Designing a nanobody against a Pedobacter universal stress protein

The target is a universal stress protein from Pedobacter sp., or possibly one domain of it: MHKESTIKLIDGKFNATDAAEILFSVLDAKIRFHNIQIMSVSERFNGSTLDHEKRLGELEKSKKLVAALIVQAKNDDCEIVINSTVSLMID

The starting nanobody, numbered sequentially along its chain, is: EVQLVESGGGLVQPGGSLRLSCAASGYLSSFVIVGWYRQAPGKGREFVAAITSRGYTKYADSVKGRFTISRDNSKNTVYLQMNSLRAEDTAVYYCAARLRFSDDKDYWGQGTQVTVSS

Modelled complex:
């Protein structure tokens, strides 16, 4: 049984511009990852793309939500609080 | 029920160009990935190029820099622009696609012949 490890990936209060930079960088990296996985089946169409298709849809919706919150924060002259923790376990 | 139809093959001189088209019959809301593959006489089918619905592309090393895959969503068509053709590019070219929500089902075209000869 392997030990779980935890890291704080993002923790703080950010102005709208910095929050956009951080959040879109993460979301776009995840989108690129899933597209690369889809391309990896292309040699012989061997393997499933269904989970990647689902995650891409979810990530696109998340980008739209973040974009709306960034606009709202700018309009209201407010900051954005972000907290994200990653739990890691070798399984 | 979904059929892919390749076109644009033919005879061309070394150094020439051809543009292959892969058109889908019937309605397609979107594809997950479309690829081009080729098979020369006596050889196995090999990957040439692929494009995802979001425009990410991959090329076989043997065609990188000479071939370009692209799409026209308004016509449900994917293209393979083949430049600087060589004798070793001679093959039957097939397009294949995986469609969204098809439960990992793949569709293959019938193939189009490309011959590079002087």

Every structure and outcome here is a computer prediction, and none has been measured.

Does I33Y, in CDR1, make the binder stick better to the target? Yes, predicted binding improves. Isoleucine lies against target I38, M39, S42 and F45, whereas tyrosine rests only on S42, so the contacts alone do not explain the gain. The Y33 variant becomes the working design.

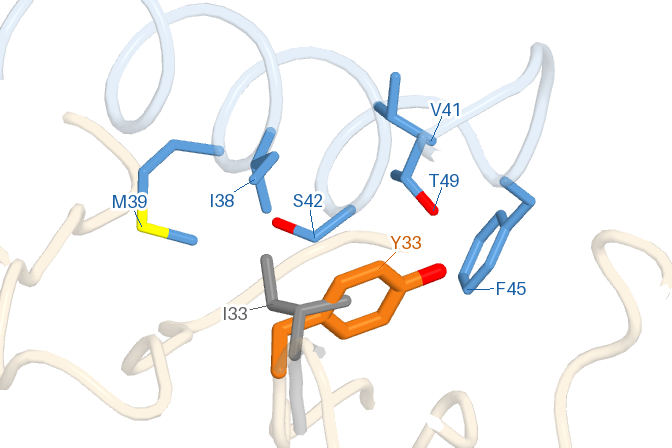
I33Y near target I38, M39, S42 and F45, with the old side chain gray, the new one orange and target residues blue. Dashes in these pictures mark polar contacts in a single prediction; the text follows the consensus of the predictions, so the two can differ.

Does binding rise after Y56S, in CDR2? No, it is predicted to fall sharply. The tyrosine lies against R32 and N35 on a target helix, and with serine no reliable complex emerges. Serine keeps a hydroxyl but lacks the ring, which suggests that the broad, flat surface matters. Y56 stays.

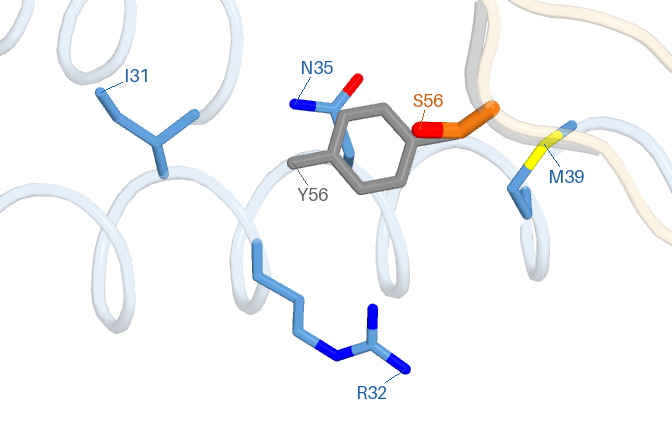
Y56S overlaid on the working design's pose, near target R32, N35 and M39.

Is there any benefit from Y33G? None, as it is a large predicted liability. Glycine removes the side chain that meets target S42, and the binder's placement becomes uncertain. A gap at the interface or a floppier CDR1 could be responsible. We keep Y33.

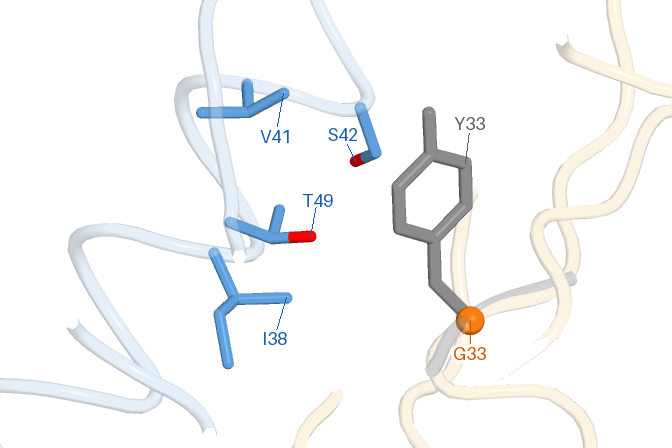
Y33G overlaid on the working design's pose, near target I38, V41 and S42.

What does D104N, in CDR3, do to binding strength? Predicted strength is essentially unaffected. Aspartate hydrogen-bonds to target S48 and the backbone of T49, and sits against L50. Neutral asparagine only grazes G47, S48 and T49. These bonds look useful but appear dispensable, perhaps because water serves exposed polar groups nearly as well. With nothing gained, D104 remains.

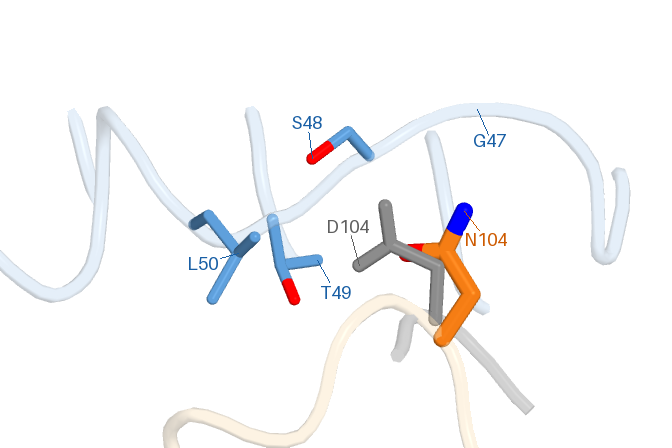
D104N beside target G47, S48, T49 and L50.

Would the Y33T variant outcompete the working design? No, it is expected to lose by a wide margin. Tyrosine's contact with target S42 gives way to a complex too uncertain to interpret. Threonine branches like the original isoleucine but is smaller and more polar, so this position probably needs nonpolar bulk. Y33 stays.

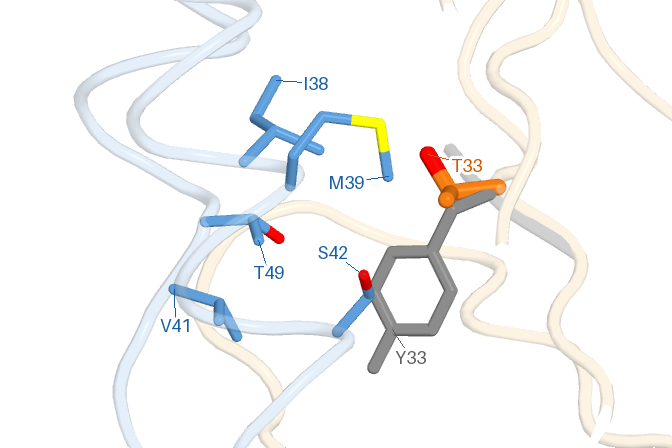
Y33T overlaid on the working design's pose, near target I38, M39 and S42.

Does Y56N help the binder hold on? No, modelled binding is much worse. The ring that covers target R32 and N35 is gone, and no dependable binding arrangement is found. Asparagine can form hydrogen bonds, but that apparently cannot replace the larger surface. We keep Y56.

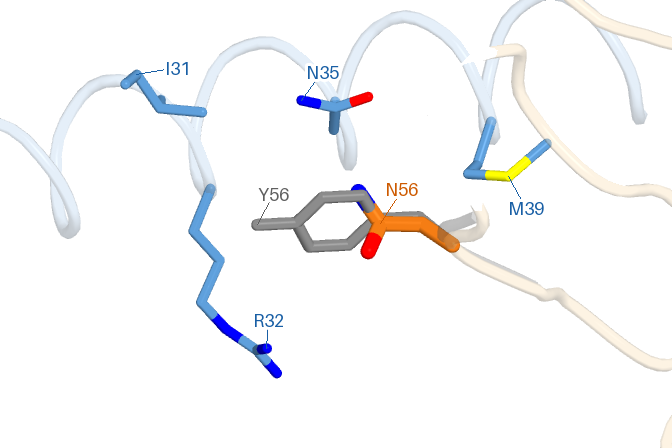
Y56N overlaid on the working design's pose, near target R32 and N35.

Does binding rise with Y56F? No, the prediction stays flat. Phenylalanine preserves the contacts with target R32 and N35 and also touches M39. Since it differs from tyrosine only in lacking the hydroxyl, we can infer that the ring does the work. The working design retains tyrosine.

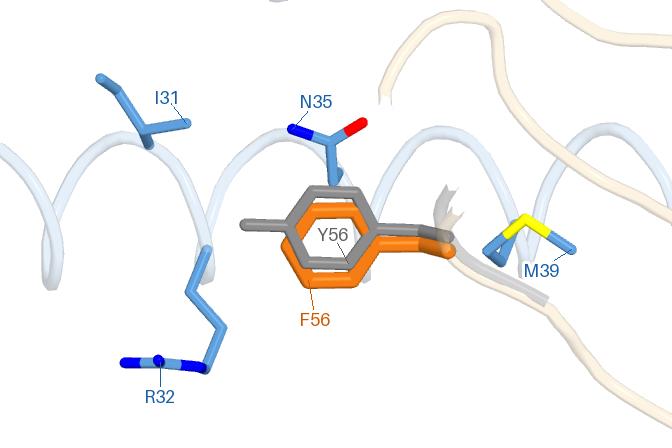
Y56F beside target R32, N35 and M39.

Is anything gained from T52N, in CDR2? Yes, there is a predicted benefit. Both threonine and asparagine hydrogen-bond to target N35 and lean on M39. The differences appear nearby, where binder Y56 now reaches target M39 and binder K58 meets target E43. The longer amide may let the loop settle more snugly along the helix. N52 joins Y33 in the working design.

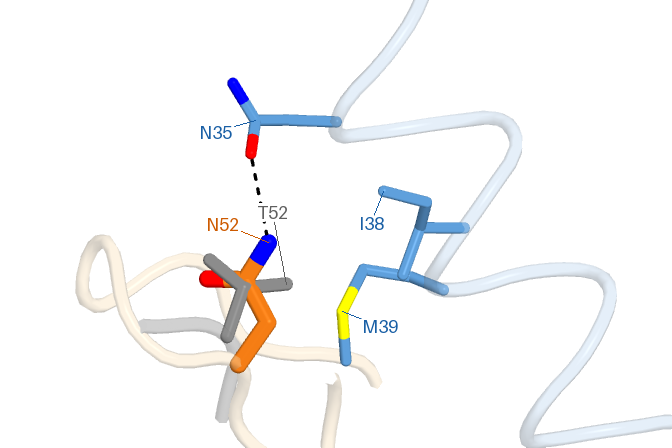
T52N beside target N35, I38 and M39.

How does Y56I affect binding strength? Computed strength decreases greatly. Tyrosine now spans target R32, N35 and M39, while isoleucine yields no trustworthy complex. Being hydrophobic is seemingly not enough, since a branched side chain cannot offer the flat face of a ring. Y56 stays.

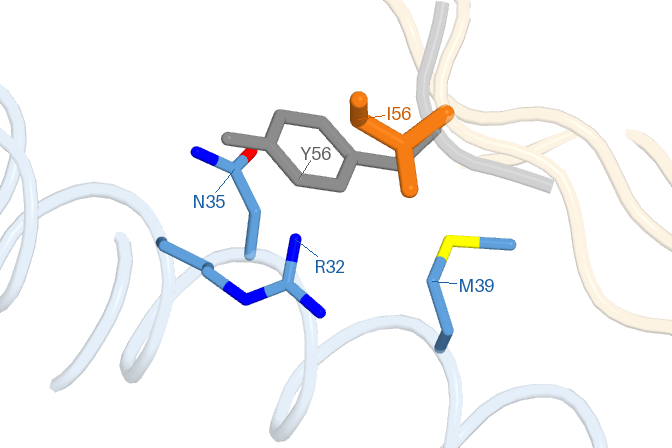
Y56I overlaid on the working design's pose, near target R32, N35 and M39.

Would Y33L beat the working design? Plausibly not, as they look evenly matched in the prediction. Leucine touches target I38, M39 and V41 as well as tyrosine's partner S42. Binder A96 and R98 gain contact with target F45, but binder D103 loses its hydrogen bonds to target S48 and T49. These shifts may cancel, and the tie suggests that position 33 needs bulk without strictly needing a ring. We keep Y33.

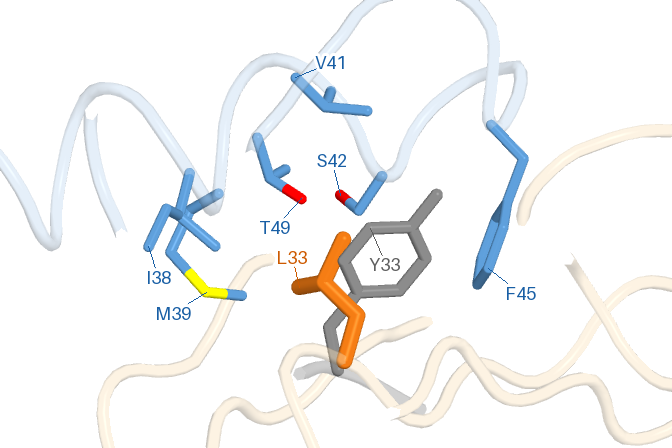
Y33L beside target I38, M39, V41 and S42.

Does D103N, in CDR3, make the binder stick better? No, predicted binding stays roughly where it was. At this stage it is binder D103 that hydrogen-bonds to target S48 and the T49 backbone and rests on L50. Asparagine merely brushes L50, and binder R54 slips off target N35, but binder D104 takes over both hydrogen bonds. The neighboring aspartates seem able to stand in for each other. D103 remains.

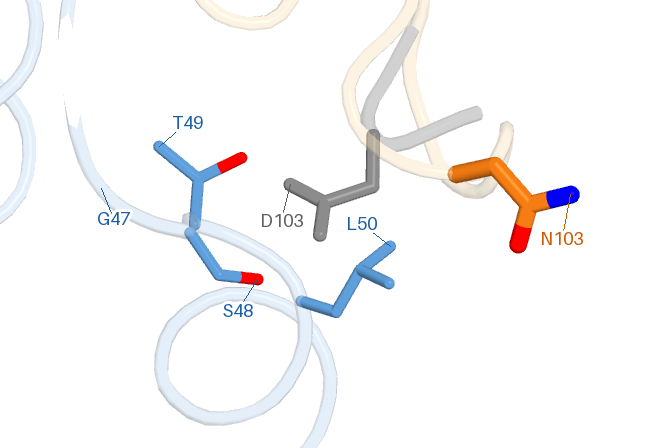
D103N beside target S48, T49 and L50.

Does binding go up after F101R, also in CDR3? No, it drops steeply in the prediction. Phenylalanine lies against target L50 and E53, and its backbone hydrogen-bonds to E53. Arginine might in principle pair with that glutamate, yet no convincing complex forms. The likely costs are lost nonpolar packing and a positive charge near target K54. F101 stays.

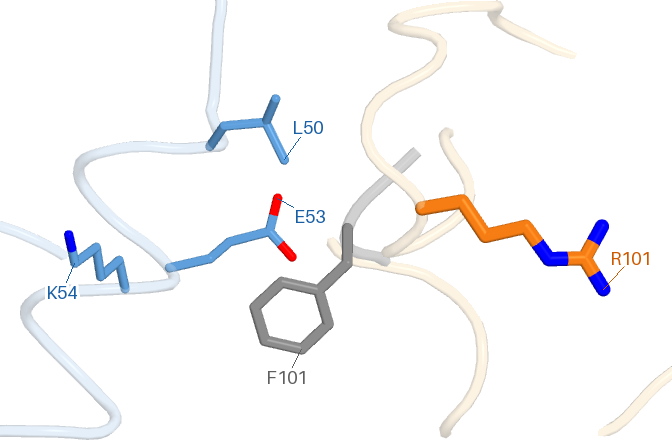
F101R overlaid on the working design's pose, near target L50, E53 and K54.

Is there any advantage in R98G, near the start of CDR3? None, because it carries a heavy predicted penalty. Arginine hydrogen-bonds to the backbone of G47 in a target loop, and with glycine the binder finds no clear position. Glycine cannot make that side-chain bond and may also loosen CDR3. We keep R98.

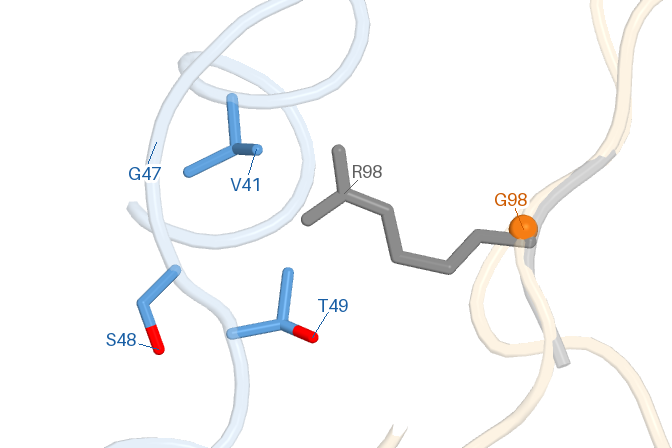
R98G overlaid on the working design's pose, near target G47, S48 and T49.

What is the impact of R54Y, in CDR2? Predicted binding strength increases. Arginine touches target N35 and forms a salt bridge with E60. Tyrosine keeps both partners, now hydrogen-bonding to E60, and adds the nonpolar I31 and L56. Covering that greasy patch plausibly outweighs the lost charge pair. Elsewhere, binder R98 meets target T49, and binder D104 replaces D103 at target S48. Y54 joins Y33 and N52 in the working design.

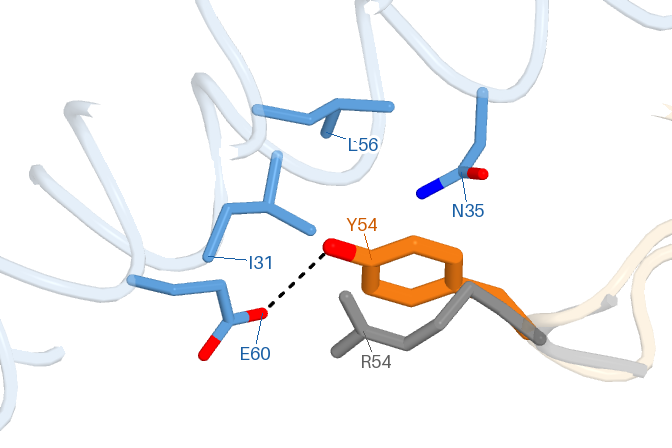
R54Y beside target I31, N35, L56 and E60.

Would the N52D variant outcompete the working design? No, it is predicted to fall far behind. Aspartate still touches target M39 but loses the hydrogen bond to N35, and binder Y56 loses its own contact with M39. Unlike threonine and asparagine, charged aspartate cannot donate a side-chain hydrogen bond and is costly to bury, either of which could explain the loss. N52 stays.

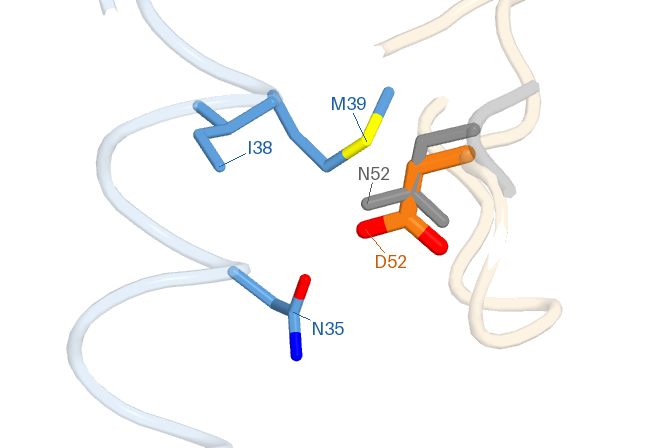
N52D beside target N35, I38 and M39.

Does R98T tighten the binder's grip? No, modelled binding is far weaker. Arginine bonds to the target's G47 backbone and lies along T49, whereas threonine leaves the complex unresolved. Threonine can donate a hydrogen bond and is less flexible than glycine, so their shared failure points to arginine's reach or charge. We keep R98.

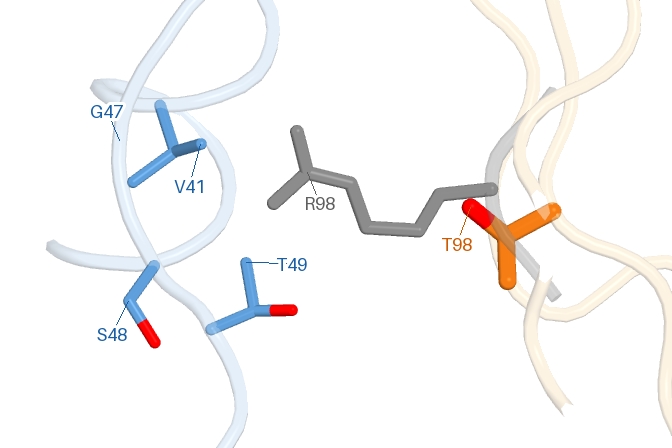
R98T overlaid on the working design's pose, near target G47, S48 and T49.

Does binding rise after Y56R? No, the prediction shows a large fall. In place of tyrosine's contacts with target R32, N35 and M39, we get no credible placement. Repulsion from R32 may contribute, but the uncharged serine, asparagine and isoleucine also fail, so the missing aromatic ring is the simplest common explanation. Y56 stays.

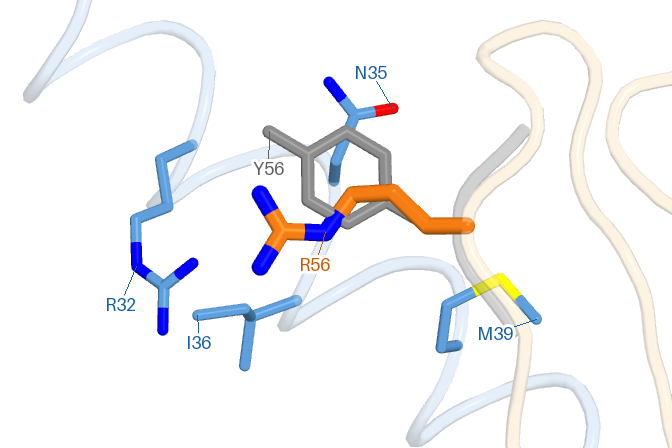
Y56R overlaid on the working design's pose, near target R32, N35 and M39.

The best design overall carries I33Y, T52N and R54Y. It is predicted to bind far better than the starting nanobody, although its modelled interface is only moderately certain. Its sequence is: EVQLVESGGGLVQPGGSLRLSCAASGYLSSFVYVGWYRQAPGKGREFVAAINSYGYTKYADSVKGRFTISRDNSKNTVYLQMNSLRAEDTAVYYCAARLRFSDDKDYWGQGTQVTVSS

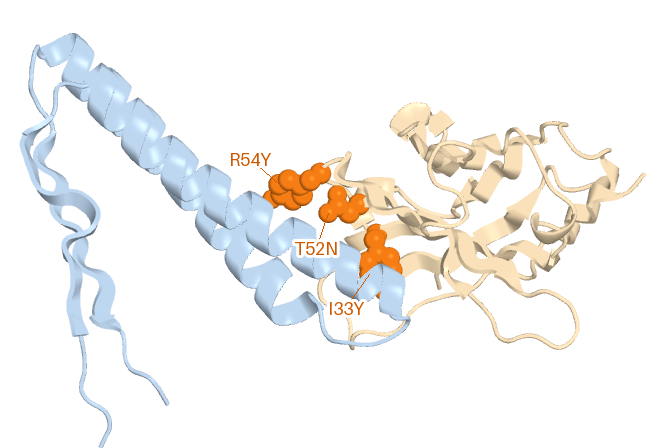
The final complex, with the target pale blue, the binder pale orange and side chains that differ from the start as orange spheres.

So what does this target want from a binder? Along its helical face, the predictions favor an aromatic ring at binder position 56, covering target R32, N35 and M39. They favor a neutral hydrogen-bonding residue at 52, best asparagine among those tried, facing target N35. At 54 they favor tyrosine, which covers target I31 and L56 while bonding to E60, and at 33 a bulky tyrosine or leucine near target S42.

In CDR3, they favor arginine at 98 to reach the target's loop at G47, and phenylalanine at 101 against target E53. Either aspartate at 103 or 104 can singly become asparagine with little predicted effect. Binder Y37, R45, F47 and W108 in the framework, V32 in CDR1 and K58 in CDR2 also touch the target, but their preferences are untested.

The predictions argue against small side chains at binder positions 33 and 98, nonaromatic ones at 56, aspartate at 52 and arginine at 101.